# Fitting a helical minibinder to KCP2

The chemical problem at this site is how to grip a largely nonpolar, helical surface that offers only scattered partners for hydrogen bonds or salt bridges. The target is dolichyl-diphosphooligosaccharide--protein glycosyltransferase subunit KCP2 from Suessiales, or possibly one domain of it. The binder has 64 residues, forming two helices joined by a loop. All structures and outcomes here are computed predictions, unverified by experiment.

Target sequence: MAHMAILDKCIAAMSGTTEQQVSVGCAAMTLFAGVAHLAQGLLAPSTCKATLNLAPWFMACAGLWMIGSGALFLHDELLGFPFMAASMGGAAATAALSPAKPGALFSSATLAAIAYVAYTTKSLPLTETWYIGLSAGMWVFGIFGRVLLGGSTDDEKKAV

Starting design: MSIEELIEEFAEDFLKVKEEAVEKAAKKLSGDDAKKLIFLNNFYTFIDKFGFKIILFVVRKRKQ

Modelled complex:
Amino acid sequence: MAHMAILDKCIAAMSGTTEQQVSVGCAAMTLFAGVAHLAQGLLAPSTCKATLNLAPWFMACAGLWMIGSGALFLHDELLGFPFMAASMGGAAATAALSPAKPGALFSSATLAAIAYVAYTTKSLPLTETWYIGLSAGMWVFGIFGRVLLGGSTDDEKKAV
Amino acid sequence: MSIEELIEEFAEDFLKVKEEAVEKAAKKLSGDDAKKLIFLNNFYTFIDKFGFKIILFVVRKRKQ
């Protein structure tokens, strides 16, 4: 088994503080969900429209983004958090436009948990305007990416 | 009812809604694509259950 930064981080979190466990858990979950999204978009493209009303190319691209954001956050929280925010924004929009709308609350809770941990441990500069702006902008980018590019006839949120 | 019990009920309801949506979508697909979808949903369900355990863990630690 290779000594990957991701694997090392997961192992350390098993004995770490509650904050480390939440951060690593959320990022790992995003990474594994990203693998599933990528596999679905590439290997089962017809299912993307049937379940989430997503274009298969967008499902695959979102999967790559989720994998990258999870891995990057595990490697470097400062750089990874804005990408995780985009992942969570896109997931919330996707769930809101799907039959499984409670998933929007789930993805929002995930981001809130990460932000809470980062704020209380001061591991991210969440009081700095440039970082808040970047992270919020990335979150908005994820939402609009799904709404404008990823869907089909369900892009109008007010219809649901 | 405690907050943990509310979260567990939400998790059960969310997974049930998702299973129903997957079953409905599977009926509209070819047999091969339907099998792929069901397999993928099993993997997503594992991830979702893991995520709910994280949320419950955070809630319990905050109460301490």
């Amino acid at each position: 088994m290779a000594h990957m930064a991701i694997l090392d981080k997961c192992i350390a979190a098993m004995s770490g503080t509650t904050e480390q466990q939440v951060s690593v858990g959320c990022a790992a979950m995003t990474l594994f969900a990203g693998v599933a999204h990528l596999a679905q978009g590439l290997l089962a493209p017809s299912t993307c429209k049937a379940t989430l009303n997503l274009a298969p190319w967008f499902m695959a691209c979102a999967g790559l983004w989720m994998i990258g954001s999870g891995a990057l956050f595990l490697h470097d929280e400062l750089l990874g958090f804005p990408f995780m925010a985009a992942s969570m924004g896109g997931a919330a929009a996707t769930a809101a436009l799907s039959p499984a709308k409670p998933g929007a609350l789930f993805s929002s809770a995930t981001l809130a948990a990460i932000a809470y941990v980062a704020y209380t441990t001061k591991s991210l500069p969440l009081t700095e305007t440039w970082y808040i702006g970047l992270s919020a902008g990335m979150w908005v980018f994820g939402i609009f990416g799904r709404v404008l590019l990823g869907g089909s006839t369900d892009d109008e949120k007010k219809a649901v | 009812m405690s907050i943990e019990e509310l979260i567990e009920e939400f998790a059960e309801d969310f997974l049930k809604v998702k299973e129903e949506a997957v079953e409905k979508a599977a009926k509209k697909l070819s047999g091969d694509d339907a099998k792929k979808l069901i397999f993928l949903n099993n993997f997503y369900t594992f991830i979702d259950k893991f995520g709910f355990k994280i949320i419950l863990f955070v809630v319990r630690k905050r109460k301490q």

Every replacement is made in the binder, on the best design so far, and judged against that design.

## 1. Position 21

Variant p.Ala21Ile is predicted to be an improved binder and is carried forward. On the first helix, alanine touches only target Pro99, while isoleucine also reaches Ala100. The larger hydrocarbon probably covers this nonpolar target loop more fully.

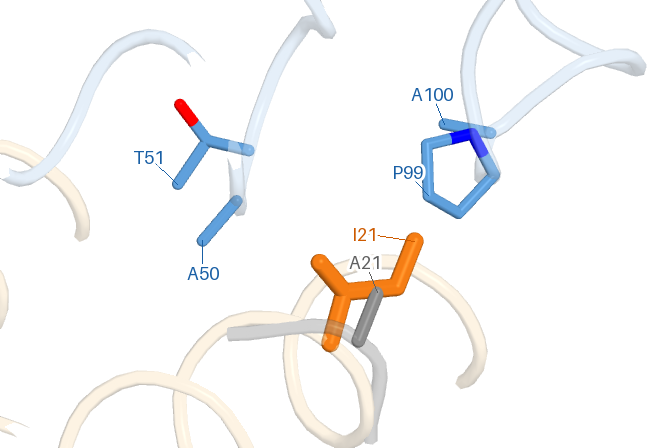
p.Ala21Ile near target Ala50, Thr51, Pro99 and Ala100, with the old side chain gray, the new one orange and the target blue. The close-ups each come from a single predicted structure, whose polar contacts are dashed; some don't hold up in repeat predictions, and the text doesn't count them.

## 2. Positions 44 and 61

With p.Tyr44Leu and p.Lys61Val, engagement with the target likely fades sharply, and no reliable placement emerges. On the second helix, Tyr44 rests against target Ala36 and His37 and hydrogen-bonds to His37 and Gln40. Leucine's side chain cannot form such bonds, a plausible cause, although Lys61, which touches target Thr18, changes too.

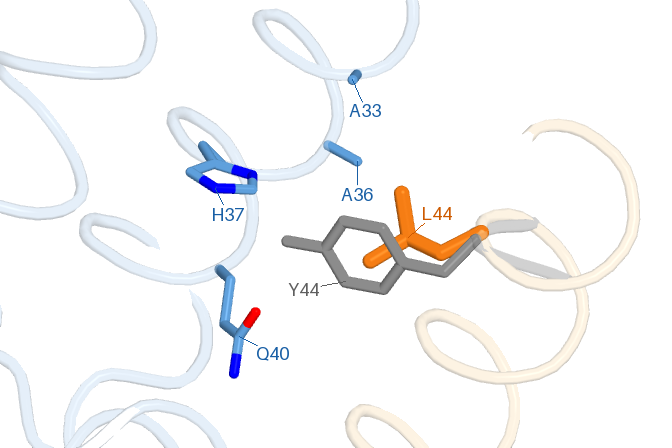
p.Tyr44Leu, laid onto the earlier design's pose, near target Ala36, His37 and Gln40.

## 3. Positions 40 and 50

The replacements p.Leu40Asn and p.Phe50Leu give a looser predicted hold, with an uncertain binding position. Leu40 normally lies against target Gln40, and Phe50 against target Gly25. Either a polar amide at 40 or the loss of a flat ring over glycine could spoil the packing.

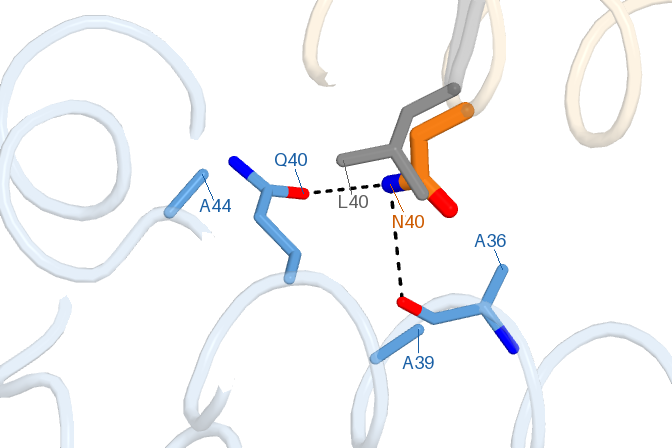
p.Leu40Asn near target Ala36, Ala39, Gln40 and Ala44.

## 4. Positions 10, 33, 43 and 62

Once p.Phe10Trp, p.Asp33Asn, p.Phe43Leu and p.Arg62Lys are introduced, the modelled interaction weakens. All four original residues meet the target: Phe10 at Pro102 and Leu105, Asp33 at Ser46, Phe43 at Phe32 and Ala36, and Arg62 at Tyr116. With no dependable new pose, the cause is unresolved.

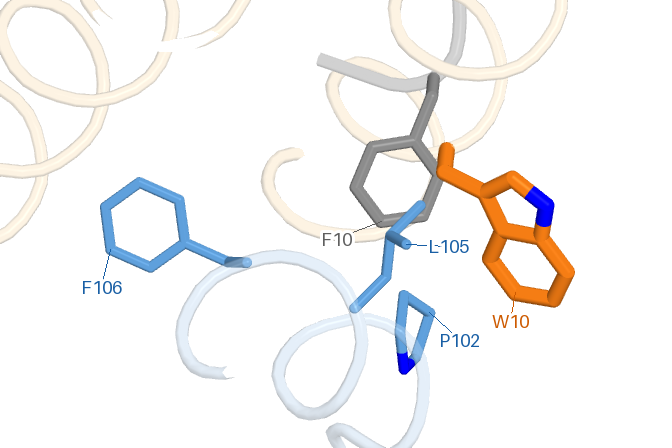
p.Phe10Trp near target Pro102, Leu105 and Phe106.

## 5. Position 40

Computationally, the binder carrying p.Leu40Arg binds very unfavorably compared with the best design so far, and finds no convincing placement. This isolates Leu40, the partner of target Gln40. A long, charged side chain probably fits poorly among the surrounding target alanines.

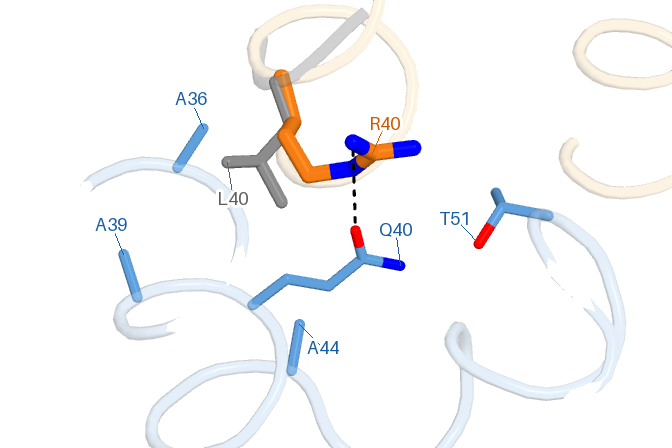
p.Leu40Arg near target Ala36, Ala39, Gln40 and Ala44.

## 6. Positions 18, 44, 47 and 57

The design carrying p.Lys18Pro, p.Tyr44Asn, p.Ile47Leu and p.Phe57Ala greatly underperforms the best design so far in predicted binding. Its pose is unclear. It removes the Tyr44 ring from target His37 and the Phe57 ring from target Thr18 and Val22. Lys18 has no lasting target contact, but proline there could disrupt the first helix.

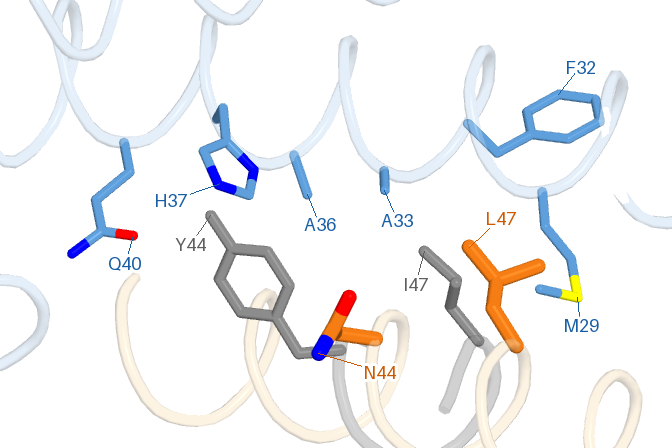
p.Tyr44Asn and p.Ile47Leu near target Met29, Phe32, Ala33, His37 and Gln40.

## 7. Positions 17, 40, 47 and 52

The variant with p.Val17Ile, p.Leu40Phe, p.Ile47Leu and p.Phe52Leu is predicted to bind about as well as the best design so far, which is retained. Phe40 extends beyond target Gln40 to Ala36 and Ala39, while Leu47 keeps target Met29 and Ala33 but loses Phe32. Leu52 still meets target Phe106, and Ile17 only grazes target Pro99. These hydrophobic exchanges may be individually mild or may offset one another.

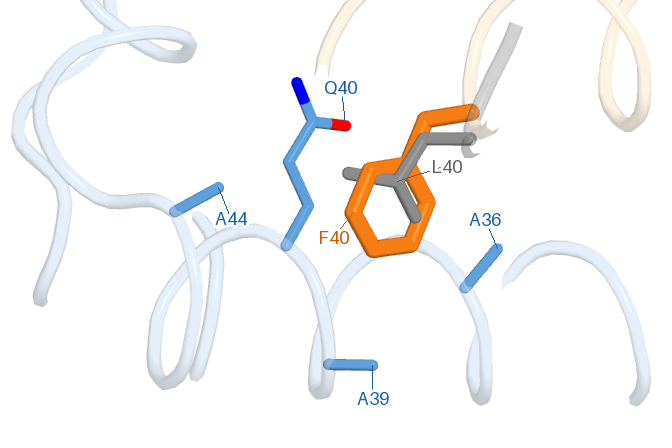
p.Leu40Phe near target Ala36, Ala39, Gln40 and Ala44.

## 8. Positions 14, 25, 48 and 58

With p.Phe14Leu, p.Ala25Arg, p.Asp48Phe and p.Val58Ala, engagement likely falls steeply, leaving no trustworthy pose. Phe14 normally covers target Pro102, Gly103 and Phe106, and Val58 touches target Val22 and Tyr116. Both shrink, while bulk is added beside target Ala50 and Phe106. Lost packing and crowding are both possible.

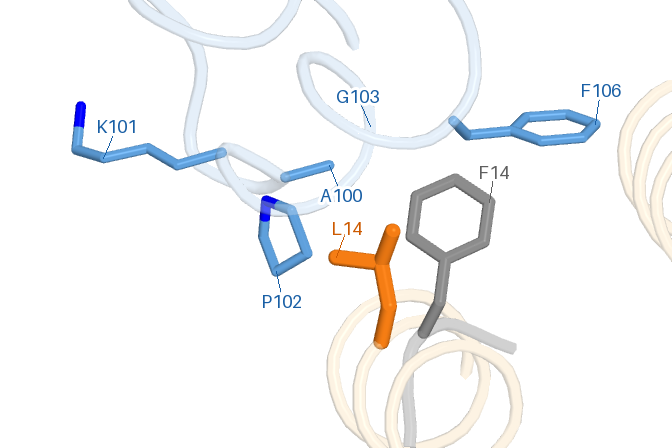
p.Phe14Leu, laid onto the earlier design's pose, near target Pro102, Gly103 and Phe106.

## 9. Positions 14, 32 and 62

The replacements p.Phe14Tyr, p.Asp32Glu and p.Arg62Ile give a tighter predicted hold, and all are carried forward. Tyrosine preserves the ring's contacts with target Pro102, Gly103 and Phe106. Isoleucine takes over from arginine against target Tyr116, and position 32 stays clear of the target. Binder Phe10, Ile21 and Ile55 newly reach target Phe106, Thr51 and Thr110, respectively, suggesting better seating, though no single replacement can be credited.

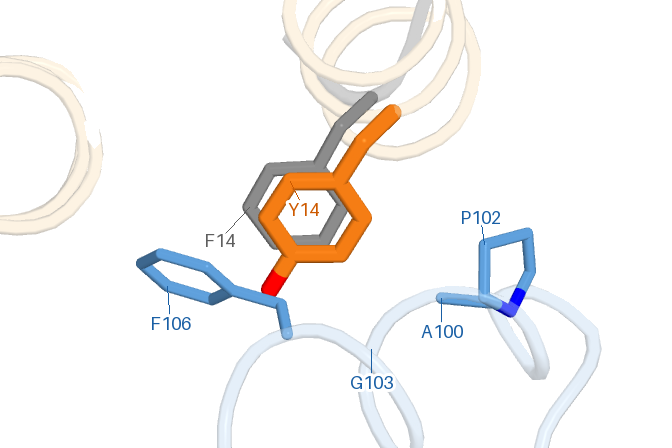
p.Phe14Tyr near target Ala100, Pro102, Gly103 and Phe106.

## 10. Position 25

Once p.Ala25Leu is introduced, the modelled interaction weakens greatly. Alanine sits against target Ala50 and Thr51, but leucine keeps only Ala50. Binder Phe10 and Tyr14 also lose target Phe106, and Ile21 loses target Thr51. The extra bulk probably props the first helix away from the surface.

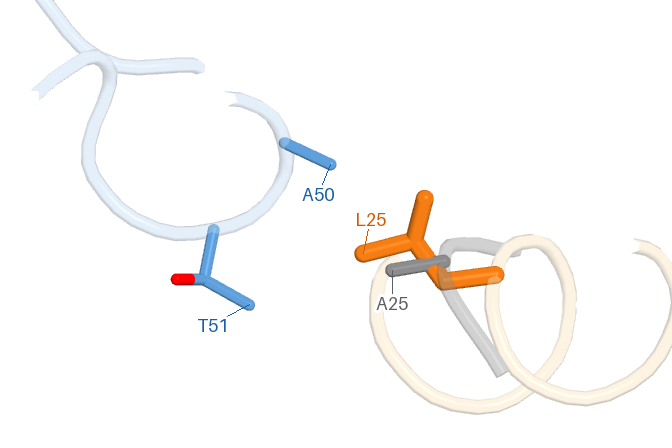
p.Ala25Leu near target Ala50 and Thr51.

## 11. Position 55

Computationally, the binder carrying p.Ile55Leu binds less favorably than the best design so far. On the second helix, isoleucine spans target Phe106, Ala109 and Thr110, whereas leucine reaches only Ala109. The two are isomers, so the position of the branch seems to matter.

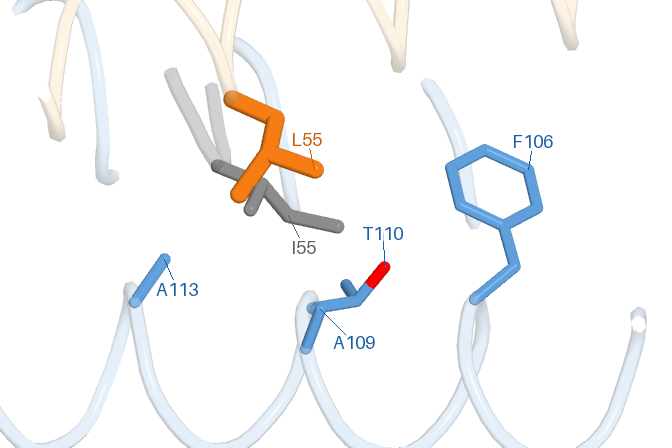
p.Ile55Leu near target Phe106, Ala109, Thr110 and Ala113.

## 12. Positions 22 and 54

The design carrying p.Val22Thr and p.Ile54Val outperforms the best design so far in predicted binding, and succeeds it. Position 22 has no regular target contact, and the shorter Val54 keeps target Val22 and Cys26. Binder Phe46, Phe50 and Phe57 gain target Met29, Cys26 and Val117, respectively. Trimming position 54 may let the helix settle closer, although that replacement is not tested alone.

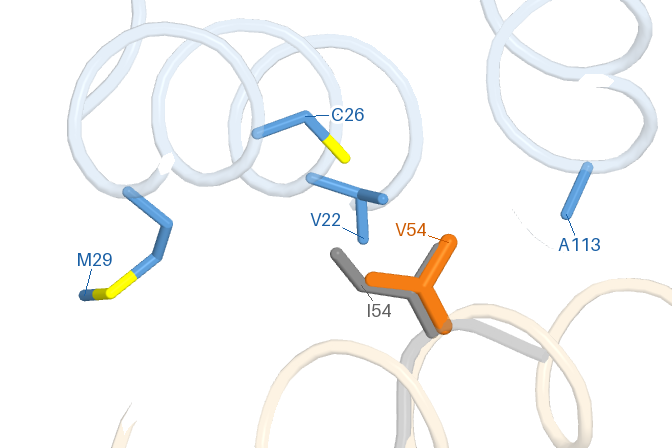
p.Ile54Val near target Val22, Cys26, Met29 and Ala113.

## 13. Positions 10, 47, 54 and 57

The variant with p.Phe10Tyr, p.Ile47Leu, p.Val54Ile and p.Phe57Tyr is predicted to be a compromised binder. Tyr10 hydrogen-bonds to the target's Pro102 backbone but loses Phe106, and Tyr57 bonds to target Glu19 but loses Val117. Leu47 gives up target Met29, while Ile54 adds Gly25. The new polar bonds apparently do not repay the lost packing.

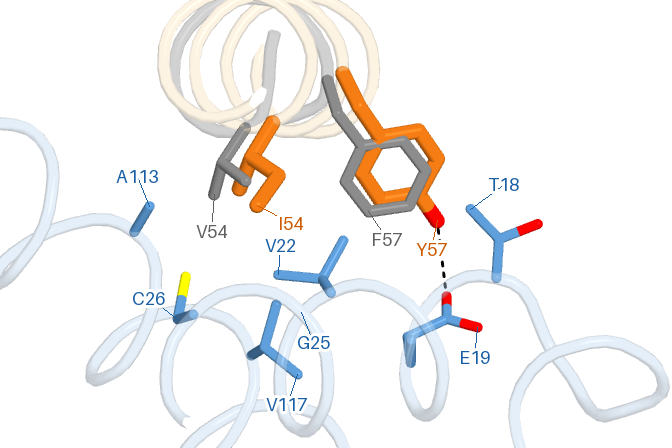
p.Phe57Tyr and p.Val54Ile near target Thr18, Glu19, Val22, Cys26 and Val117.

## 14. Positions 25, 43, 48 and 61

With p.Ala25Val, p.Phe43Ile, p.Asp48Tyr and p.Lys61Ile, engagement likely fades markedly, and the binder cannot be placed reliably. Enlarging Ala25 beside target Ala50 is a suspect, given design 10. However, the Phe43 ring on target Phe32 and the Lys61 salt bridge to target Glu19 also go, and position 48 grows beside target Phe106.

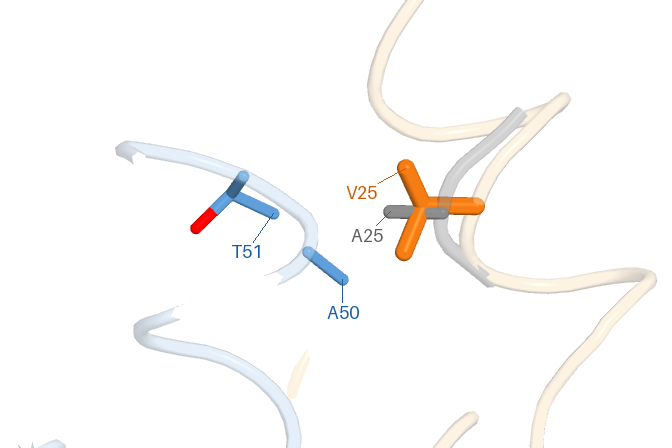
p.Ala25Val near target Ala50 and Thr51.

## 15. Positions 40, 51 and 54

The replacements p.Leu40Ile, p.Gly51Ser and p.Val54Ile give a looser predicted hold. Ile40 loses target Ala36, Ser51 meets target Phe106 where glycine only brushes it, and Ile54 adds target Met29. Binder Tyr44 loses its hydrogen bonds to the target backbone at Ala36 and His37, so the added bulk may shift the second helix.

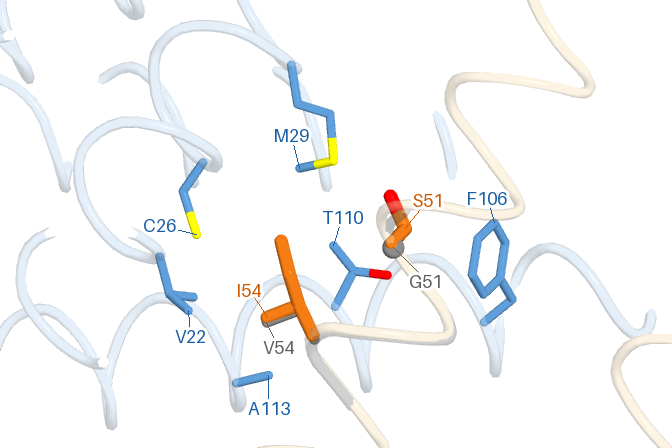
p.Val54Ile and p.Gly51Ser near target Val22, Cys26, Met29, Phe106 and Thr110.

## 16. Positions 40, 43, 57 and 58

Once p.Leu40Ala, p.Phe43Ser, p.Phe57His and p.Val58Tyr are introduced, the modelled interaction weakens severely, with no credible pose. The first two strip hydrophobic cover from around target Ala36. Histidine puts a more polar ring by target Val22 and Val117, and tyrosine may be too large where valine meets target Ala113 and Tyr116.

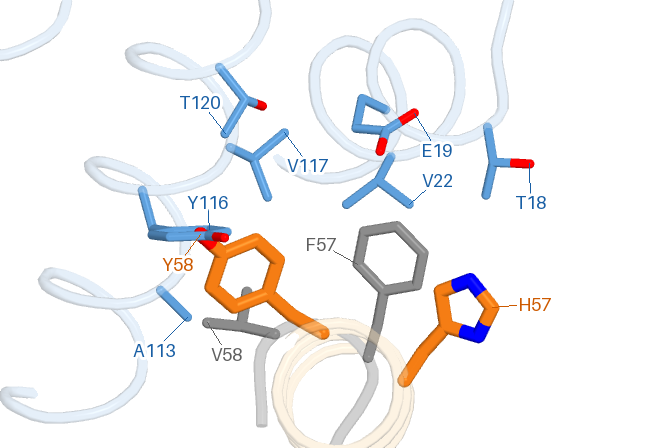
p.Val58Tyr and p.Phe57His, laid onto the earlier design's pose, near target Val22, Ala113, Tyr116 and Val117.

## 17. Positions 13, 15, 46 and 47

Computationally, the binder carrying p.Asp13Glu, p.Leu15Phe, p.Phe46Pro and p.Ile47Leu binds more favorably than the best design so far, and is carried forward. Positions 13 and 15 make no sustained target contact. Pro46 gives up target Met29, while Leu47 keeps Met29, Phe32 and Ala33. Binder Tyr44 gains a hydrogen bond to target His37, but other contacts are lost, and the gain has no clear explanation.

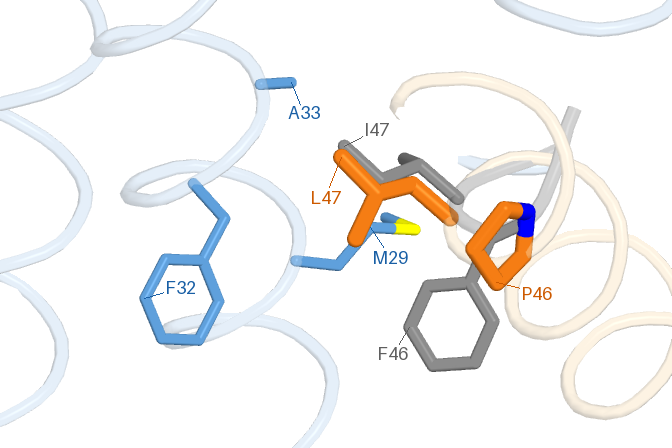
p.Ile47Leu and p.Phe46Pro near target Met29, Phe32 and Ala33.

## 18. Positions 14, 21, 33 and 54

The design carrying p.Tyr14Gln, p.Ile21Leu, p.Asp33Ala and p.Val54Ala falls far short of the best design so far in predicted binding. Each replacement sheds something on the target: Gln14 loses Gly103 and Phe106, Leu21 loses Thr51, Ala33 loses the hydrogen bond to Ser46, and Ala54 loses Cys26. These losses probably add up.

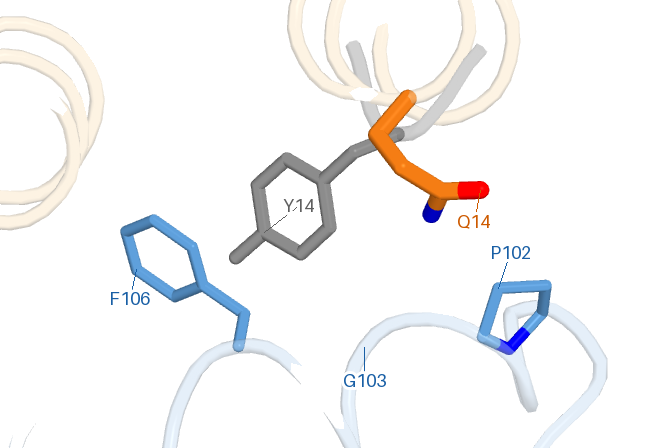
p.Tyr14Gln near target Pro102, Gly103 and Phe106.

## 19. Positions 33 and 52

The variant with p.Asp33Ser and p.Phe52Leu is predicted to be a severely compromised binder. Ser33 still hydrogen-bonds to target Ser46 and Leu52 still touches target Phe106, though binder Asp48 loses Phe106. The contacts do not explain so large a drop. Since design 7 tolerates Leu52 in another background, losing the aspartate may matter more.

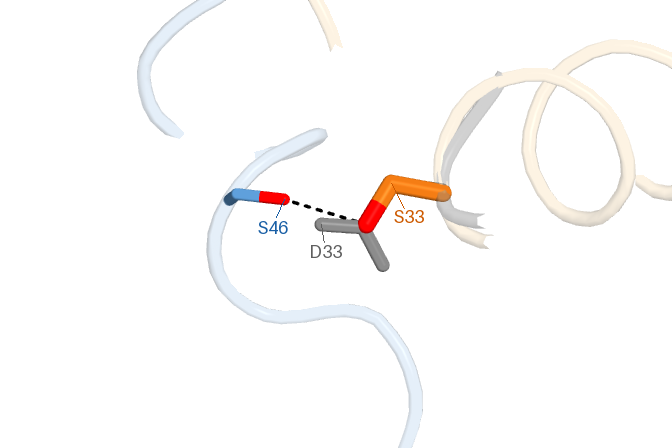
p.Asp33Ser near target Ser46.

## The resulting design

Design 17 is the best overall, combining the replacements of designs 1, 9, 12 and 17. It is predicted to bind far better than the starting design, with a confidently modelled interface.

Final sequence: MSIEELIEEFAEEYFKVKEEITEKAAKKLSGEDAKKLIFLNNFYTPLDKFGFKVILFVVRKIKQ

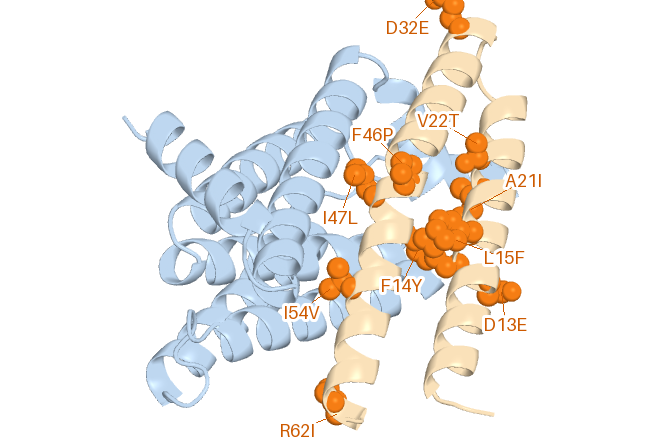
The final complex, with the target pale blue, the binder pale orange and side chains that differ from the start as orange spheres.

## What this target wants

The predictions favor closely fitted hydrophobic packing from both binder helices. On the first, aromatic rings at 10 and 14 cover target Pro102 and Phe106, and isoleucine at 21 reaches target Pro99 and Ala100. Position 25 does best as alanine, against target Ala50.

On the second helix, they favor leucine or perhaps phenylalanine at 40, and isoleucine or leucine at 47. Phenylalanines at 43, 50 and 57 cover the target helix running from Thr18 to Ala36. Valine suits 54, against target Val22 and Cys26, and isoleucine suits 55, against target Phe106 and Thr110. Val58 and Ile62 meet target Tyr116. The polar links worth keeping run from binder Tyr44 to target His37 and Gln40, from Asp33 to target Ser46, and from Lys61 to target Glu19, though none is tested alone.

The clearest things to avoid, each shown by a single replacement, are bulk at 25, arginine at 40 and leucine at 55. Combined replacements also argue, less firmly, against removing the rings at 14, 43, 44 and 57, or trading nonpolar packing for extra hydrogen bonds.